Designing a nanobody against a DUF6221 family protein

The target, a DUF6221 family protein from Micrococcales: MTITEFLLARIAEDEAEARSKPTTYLYIHPDGYDMADMGPGYVLAANPARVLAECAAKRAIIEPARDATYYAKRVDRELLGGPRDAMADPYPGDVILRHLAAVYADHPDYQQEWKP

The starting nanobody, numbered sequentially along its chain: DVQLVESGGGLVHPGGSLRLSCAASGRTLSGYAMGWFRQAPGKDREFVAAIRWTGRKTYYADSVQGRFTISRDNDKNSVYLQMNSLKPEDTAVYYCAAGEDEVDPDSPEDYDYWGRGTQVTVSS

A model of the two together, with the target as the first chain:
């Protein structure tokens, strides 16, 4: 499984869950509101619309991250005659994807080599 | 992991058309760069066409530009090569290839998985 396959699958799961929820009961709580009328026992809950917006942002980041890696690989071929040592000098786009994947590090399909 | 199977090859007269298909199994092609390469007898494997994982950017060898079209359908886990205005020099075994990471389109060493190939013969 590639990191891109992993990310697309996890984002799709989050989108499906957010679309299945009633919108009237969820608030994100740094400001102290629970719209389900639960009283002062605050719960940190995700707004489904906010979750969908975050998923859209994650999807939008994957392509330029992969473009950055692509362009860096082309530069390496022109200047070095071949690939860099990516363990010693990681491609910037790969670093970006690893940070995105870390959001899902508790998922059983997460691979430890993706740690940023 | 990924198994690629080409189909749609055959014998066709000059000026004819063929559509090659590459079906993947084992894993989805979402996130993979895809390419078509060909090898004529006694020659090195040469680049034909490639398509990015998003499908928004395509690449063609100069010898096929304007005649061949690569496309992908991730829902069907497949990649296609539409070949029009075929010439005898297009005669080769055509291979489908997939890259897990970003590839340099015309570099065979960047692709991780390869099909077994399908024969295309253009002859009178």
């Amino acid at each position: 499984m590639t990191i891109t396959e992993f990310l697309l699958a996890r984002i799709a799961e989050d989108e499906a869950e957010a679309r299945s929820k009633p919108t009237t009961y969820l608030y994100i709580h740094p400001d102290g509101y629970d719209m389900a009328d639960m009283g002062p026992g605050y719960v940190l809950a995700a707004n489904p619309a906010r979750v969908l917006a975050e998923c859209a942002a994650k999807r939008a980041i994957i392509e330029p991250a992969r473009d950055a890696t692509y362009y860096a690989k082309r530069v390496d071929r022109e200047l070095l005659g071949g690939p860099r040592d990516a363990m010693a000098d990681p491609y910037p786009g790969d670093v970006i994807l690893r940070h995105l994947a870390a959001v899902y590090a508790d998922h059983p399909d997460y691979q430890q080599e993706w740690k940023p | 992991d990924v198994q690629l199977v080409e189909s749609g090859g055959g014998l066709v007269h000059p000026g004819g058309s063929l559509r090659l298909s590459c079906a993947a199994s084992g894993r989805t092609l979402s996130g993979y760069a895809m390419g078509w390469f060909r090898q004529a007898p006694g020659k090195d494997r040469e680049f034909v066409a490639a398509i990015r994982w998003t499908g928004r950017k395509t690449y063609y060898a100069d010898s096929v530009q304007g005649r061949f079209t690569i496309s992908r359908d991730n829902d069907k886990n497949s990649v296609y090569l539409q070949m029009n205005s075929l010439k005898p020099e297009d005669t080769a075994v055509y291979y489908c290839a997939a890259g897990e990471d970003e590839v340099d389109p015309d570099s065979p060493e960047d692709y991780d998985y390869w099909g077994r190939g399908t024969q295309v013969t253009v002859s009178s």

All structures and binding effects described here are computed predictions, and none is an experimental measurement.

What does S107->G + D110->Q do to the starting nanobody, our baseline? Its S107 grazes target R77, and its D110 forms a salt bridge with that arginine. Predicted binding is about unchanged, so the baseline stays. Neither new residue holds a steady contact, and binder Y32 loses its hydrogen bond to target E5, while binder V103 now packs on target K73. The D110 bridge may be dispensable.

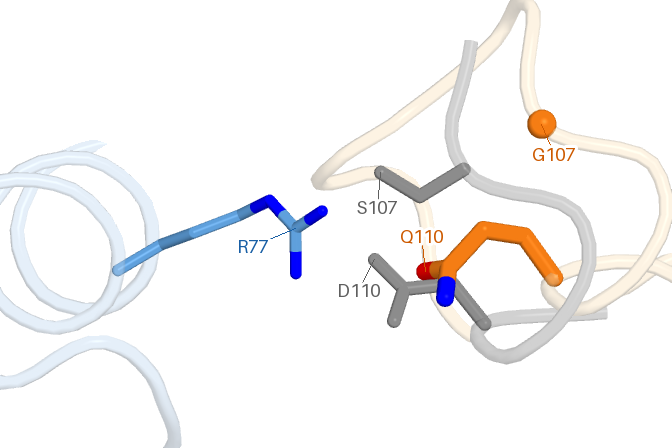
D110->Q and S107->G near target R77, with old side chains gray, new ones orange and target residues blue. Throughout, dashed lines are the polar contacts of just the one model drawn; the text counts only contacts that most of the models share.

How about Y32->R + E100->A? Binder Y32 packs against target E5 and hydrogen-bonds to it, while binder E100 rests on target T2. The pair is predicted to diminish binding and is dropped. Arginine might seem a natural partner for glutamate, but no reliable bound structure emerges to show such a pairing.

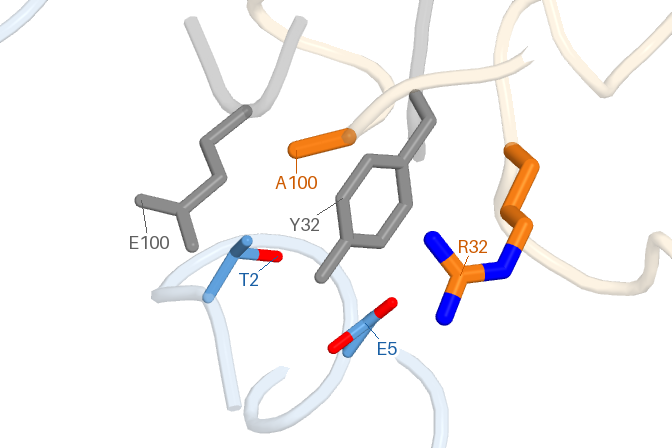
Y32->R and E100->A beside target T2 and E5.

Suppose the replacements are Y32->H + D101->E? The tyrosine is again the one against target E5, and binder D101 only brushes target R66 and K73. Weaker binding is predicted, with the nanobody's placement uncertain. Histidine's smaller, more polar ring may cover E5 less well, though the longer acid could equally be responsible.

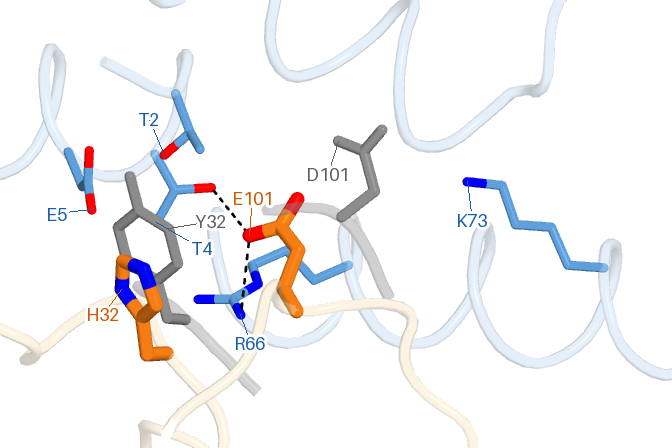
D101->E and Y32->H with target T2, E5, R66 and K73.

What follows from T28->S + D101->E + D104->Y? Binder T28 lightly touches target E5, D101 skims R66 and K73, and D104 packs on R77 and forms a salt bridge with it. This mutant is expected to diminish binding, and its docking is unresolved. Tyrosine cannot supply the negative charge that arginine favors, which is one plausible cost.

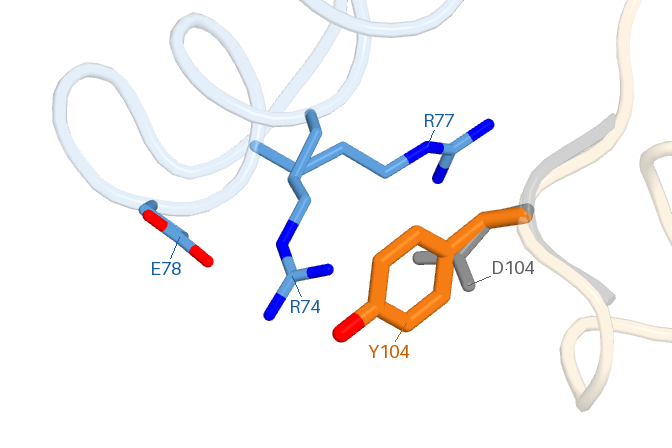
D104->Y near target R74, R77 and E78.

And D101->E + E102->T + D104->E? Between the lightly engaged D101 and the R77-bound D104, binder E102 lies against target R66 and Y70, pairing its charge with R66. The prediction is diminished binding, without a dependable structure. Threonine removes a charge, and the glutamates lengthen their side chains, so both charge and reach may matter in this loop, CDR3.

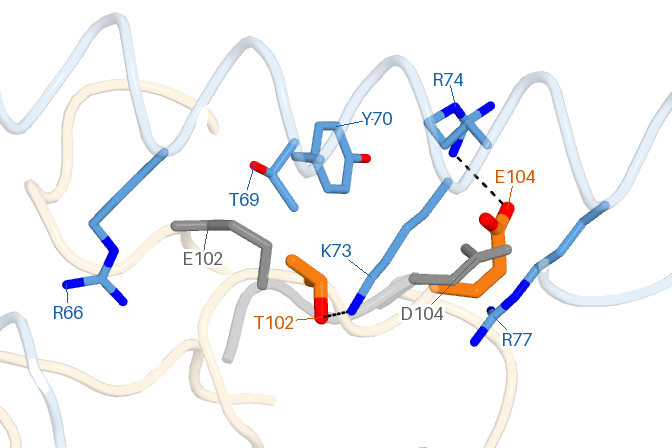
E102->T and D104->E with target R66, Y70, R74 and R77.

What would G31->R + P105->E do? Binder G31 hydrogen-bonds through its backbone to target R66, and P105 just reaches target Y70. Modelled binding falls, and no clear binding mode is found. A long, positive side chain could be crowded or repelled so close to R66, although losing proline may also loosen CDR3.

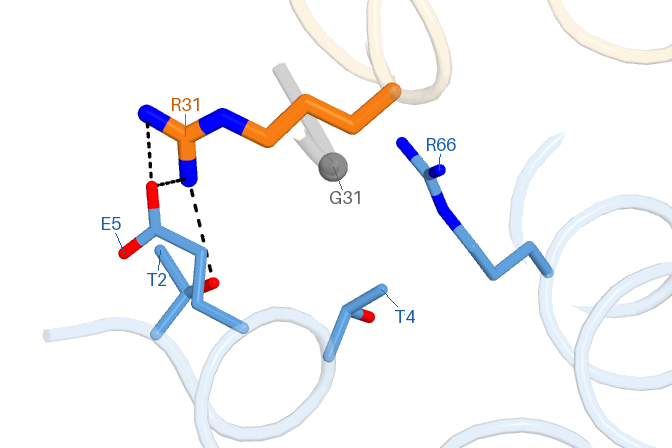
G31->R among target T2, T4, E5 and R66.

Where does R56->N + D110->P leave us? Both binder residues make salt bridges, R56 with target E63 and D110 with target R77. Computed binding holds about level, and the baseline is kept. N56 hydrogen-bonds to E63, while P110 has no lasting contact. Binder V103 gains packing on target Y70 and K73 as Y32 and E102 lose theirs. A neutral hydrogen bond may be enough for E63 in this setting.

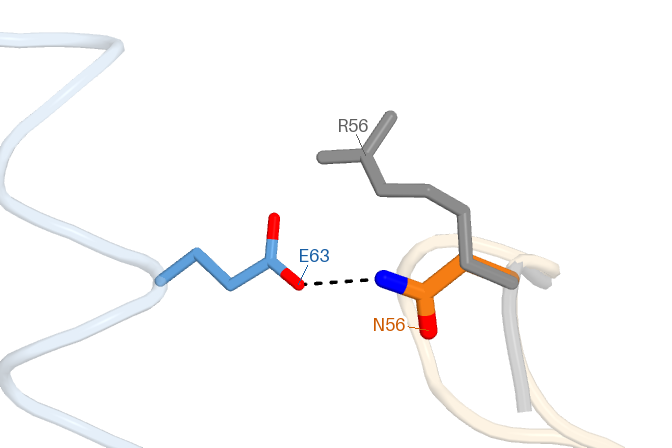
R56->N beside target E63.

What should we expect of T28->Y + E102->R + D110->E? Binder T28 is at the fringe of target E5, E102 engages R66 and Y70, and D110 pairs with R77. Together they are predicted to diminish binding, leaving the complex poorly defined. The likeliest culprit is the charge reversal at 102, which would set arginine against arginine.

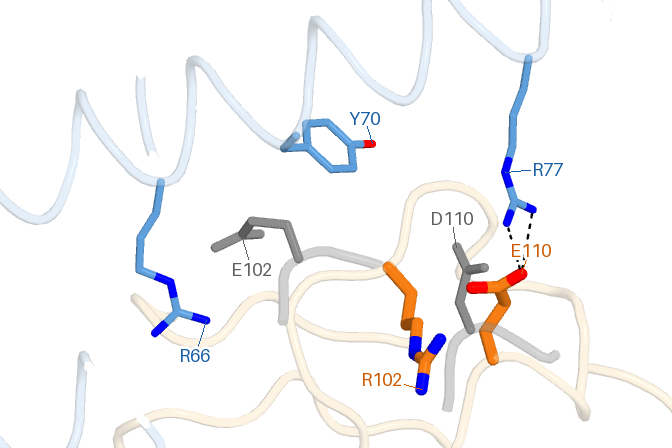
E102->R and D110->E with target R66, Y70 and R77.

How does D101->Y + P105->I fare? Both binder residues make only glancing contact, D101 with target R66 and K73, and P105 with Y70. The calculation points to diminished binding and offers no trustworthy arrangement. Such faint contacts explain little, though the loop's charge or shape may have suffered.

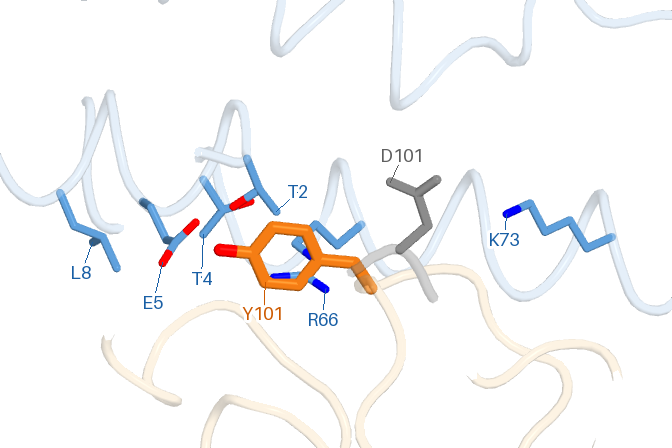
D101->Y, laid onto the baseline's pose, with target E5, R66 and K73.

Now take T54->I + E100->F: what happens? Binder T54 sits against target E63, and E100 against target T2. Binding is expected to weaken, and the model cannot place the nanobody with confidence. Both replacements bring hydrophobic groups to polar partners, which may be a poor exchange for water.

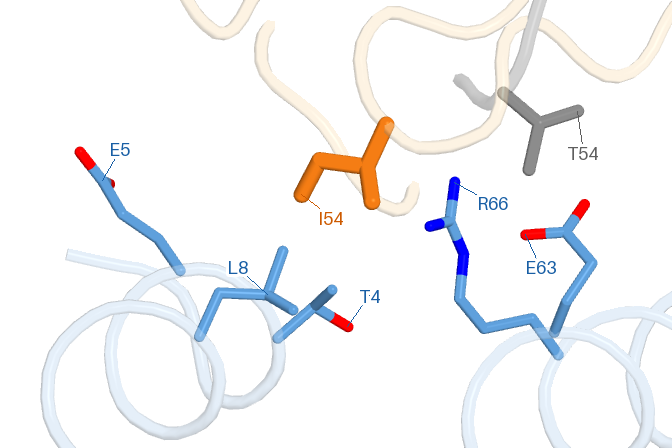
T54->I with target T4, E63 and R66.

What of Y32->W + W53->P? Binder Y32 contacts target E5, while W53 spreads over target T4, I62, E63 and R66. This combination is predicted to diminish binding and yields no settled complex. Proline cannot cover the surface that tryptophan does, and it constrains the backbone, so it is a strong suspect. The larger ring at 32 may add to the cost.

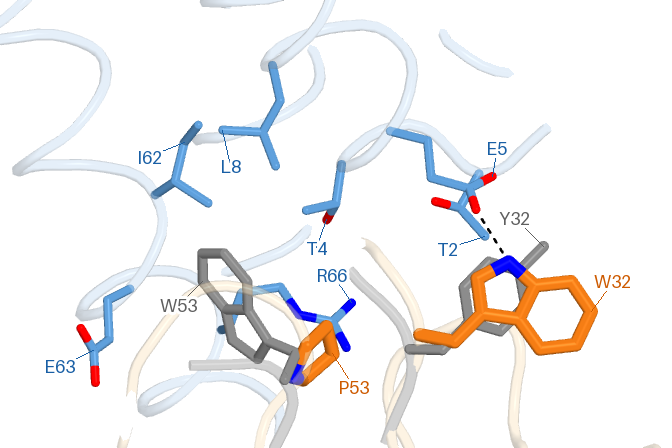
W53->P and Y32->W with target T4, E5, I62, E63 and R66.

Which way does R27->W + E100->D + S107->T go? Binder R27 packs on target M1 and forms a salt bridge with E5; E100 meets T2, and S107 grazes R77. Predicted binding declines, with the bound geometry in doubt. Losing the positive partner of E5 could account for this, but the two subtler replacements cannot be cleared.

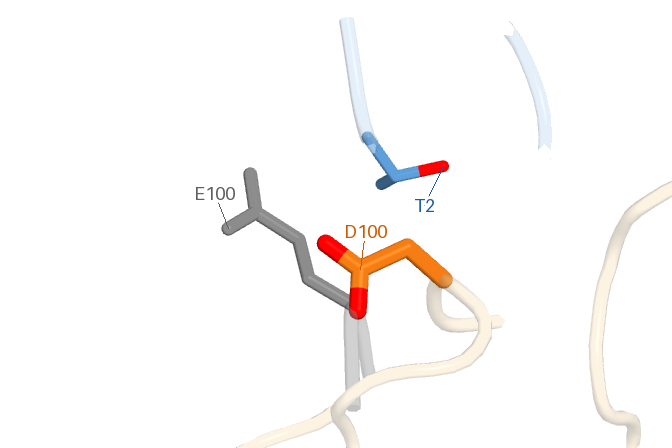
E100->D beside target T2.

What comes of G31->S + D110->S? Binder G31 offers only its backbone to target R66, and D110 bridges to R77. Little change in binding is predicted, and neither replacement is retained. S31 keeps the backbone bond, packs on target T4 and E5, and hydrogen-bonds to T2. However, binder Y32 lets go of E5, and S110 has no steady partner. There appears to be room for a small side chain at 31, with gains and losses perhaps cancelling here.

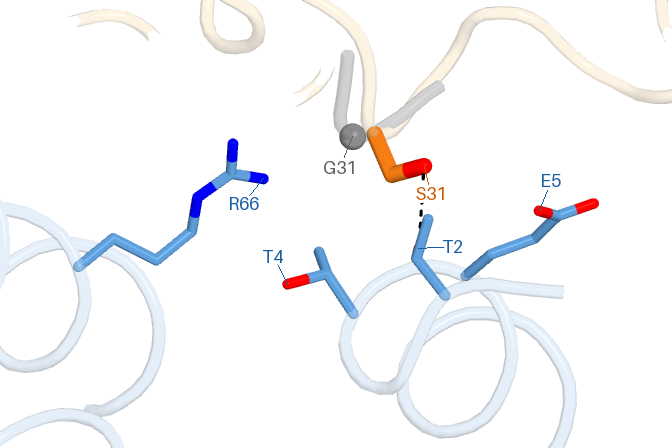
G31->S with target T2, T4, E5 and R66.

And if we make G31->A + R56->K + P105->L? In the baseline, G31 bonds to target R66, R56 pairs with E63, and P105 brushes Y70. The mutant is predicted to boost binding and becomes the new baseline. A31 preserves the backbone bond and packs on target T4 and E5. K56 keeps the salt bridge and also packs on E63, while L105 still only skims Y70. Binder W53 loses its packing on T4, and E102 on R66 and Y70. Alanine's methyl group plausibly fills a small gap, but the credit belongs to the set.

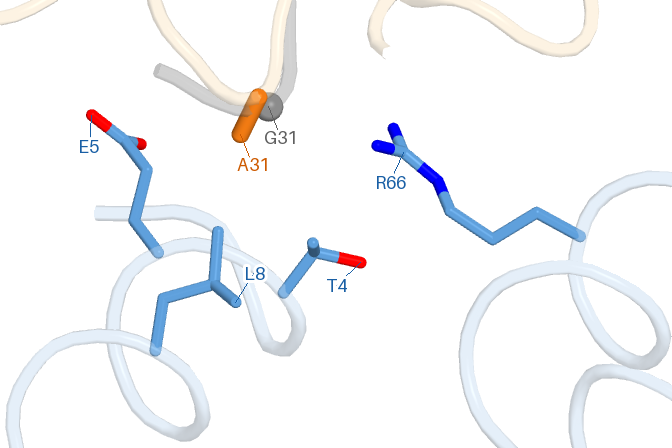
G31->A with target T4, E5, L8 and R66.

From this baseline, what does T54->S + D104->I + D110->I bring? Binder T54 rests on target E63, D104 now bridges to both R74 and R77, and D110 to R77. Diminished binding is the prediction, with no convincing fit. Earlier mutants gave up D110 with little predicted effect, so suspicion falls more on D104, or on stripping both acids from this positive patch.

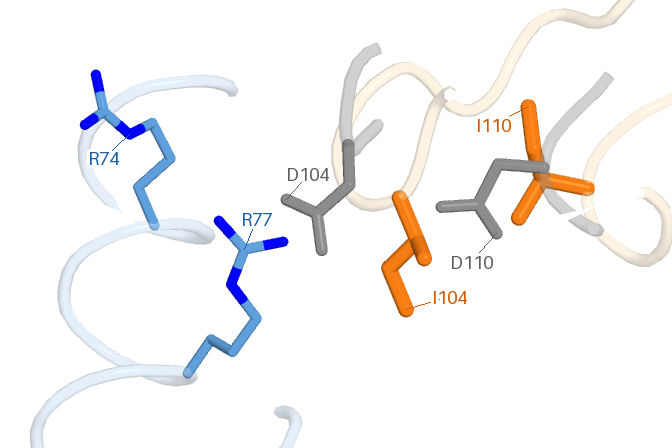
D104->I and D110->I near target R74 and R77.

How about A31->R + R52->K + D110->Q? Binder A31 nestles against target T4 and E5, R52 forms a salt bridge with D67 and lies on Y70, and D110 pairs with R77. These are predicted to diminish binding sharply, and no reliable complex results. Arginine probably overfills the space at 31, and lysine may lack the reach and flat end that suit R52 to its partners.

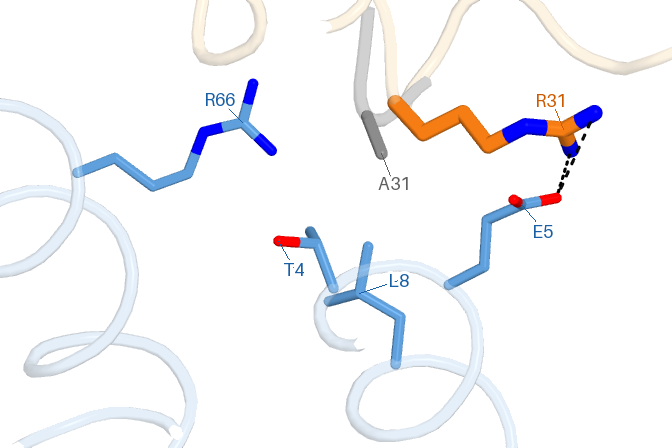
A31->R with target T4, E5, L8 and R66.

What is the effect of R52->Y + K56->D? The binder's R52 pairs with target D67, and its K56 with target E63. A large loss of binding is computed, and the nanobody's position is unclear. Two positive charges leave an acidic stretch of helix and a negative one arrives, likely turning attraction into repulsion.

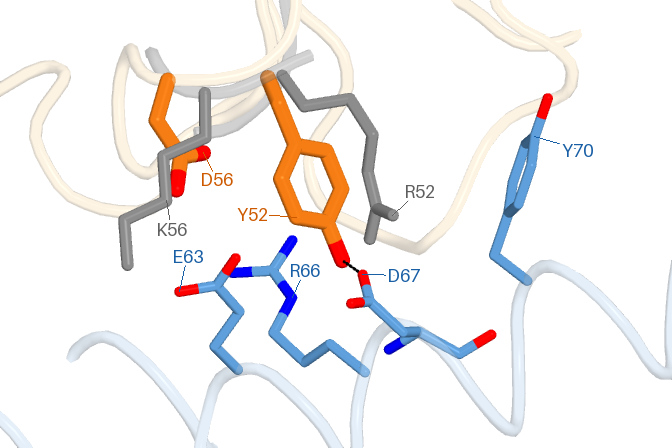
R52->Y and K56->D with target E63, R66, D67 and Y70.

Where does Y32->F + T54->N take us? Binder Y32 both packs on and hydrogen-bonds to target E5, and T54 packs on E63. The pair is predicted to boost binding greatly, and the baseline adopts both. F32 keeps the packing without the hydrogen bond, N54 only grazes E63, and binder E102 regains its packing on target Y70. The contacts do not explain so large a gain. Since arginine, histidine and tryptophan at 32 all appeared in poorer mutants, a six-membered ring may fit best, but N54 could be just as responsible.

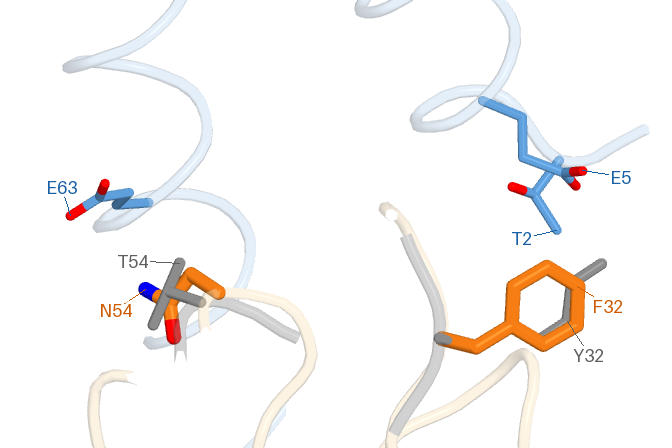
Y32->F and T54->N with target T2, E5 and E63.

What does K57->S + G99->M do? Binder K57 scarcely reaches target Y71, and G99 has no steady contact. Here the prediction is a boost to binding, and both replacements are kept. Neither new residue holds the target, but binder D101 now packs on K73, while E100 comes close to the like-charged target E5. The benefit may be indirect, perhaps through the shape of the loops.

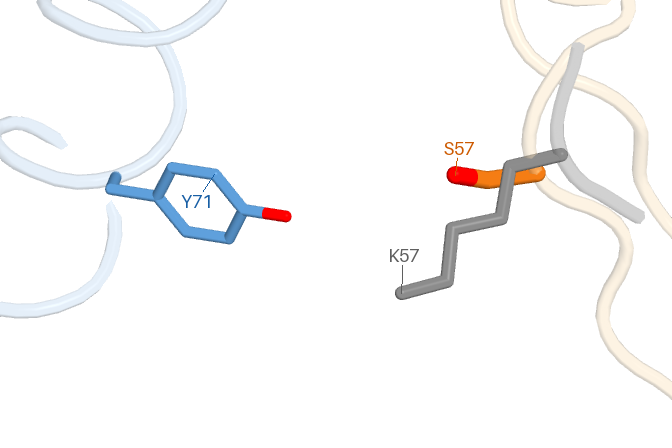
K57->S near target Y71.

That mutant is the best overall, carrying G31->A + Y32->F + T54->N + R56->K + K57->S + G99->M + P105->L. Its interface is confidently modelled, and it is predicted to bind far better than the start.

Its sequence: DVQLVESGGGLVHPGGSLRLSCAASGRTLSAFAMGWFRQAPGKDREFVAAIRWNGKSTYYADSVQGRFTISRDNDKNSVYLQMNSLKPEDTAVYYCAAMEDEVDLDSPEDYDYWGRGTQVTVSS

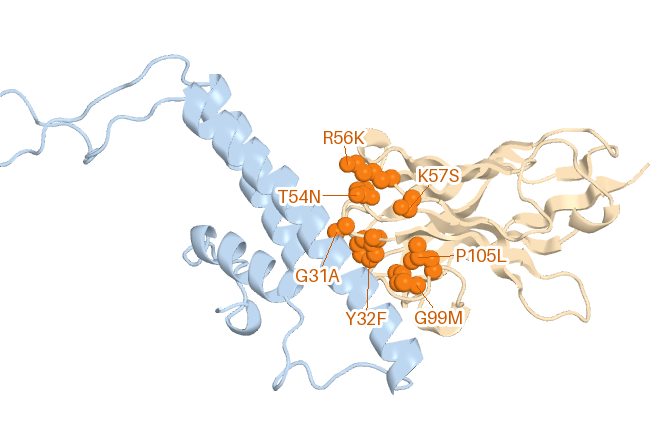
The whole final complex, with the target pale blue, the binder pale orange and side chains that differ from the start as orange spheres.

So what does this target want? The predictions favor matching charges along a largely helical surface. Binder R27, R52 and K56 supply positive partners for target E5, D67 and E63. The binder's acidic CDR3 answers the basic residues: D101 pairs with K73, E102 with R66, and D104 with R74 and R77. The bridge from D110 to R77 seems optional.

For packing, the predictions favor tryptophan at binder 53 across target T4, I62, E63 and R66, a small residue such as alanine at 31, and phenylalanine at 32 together with asparagine at 54. Binder Y59 hydrogen-bonds to target Y70, and V103 packs on K73 and R77. They disfavor arginine at 31, proline at 53, reversed charges at 56 or 102, and hydrophobic replacements for R27, R52 or D104. Every mutant combined replacements, so each of these preferences remains an inference.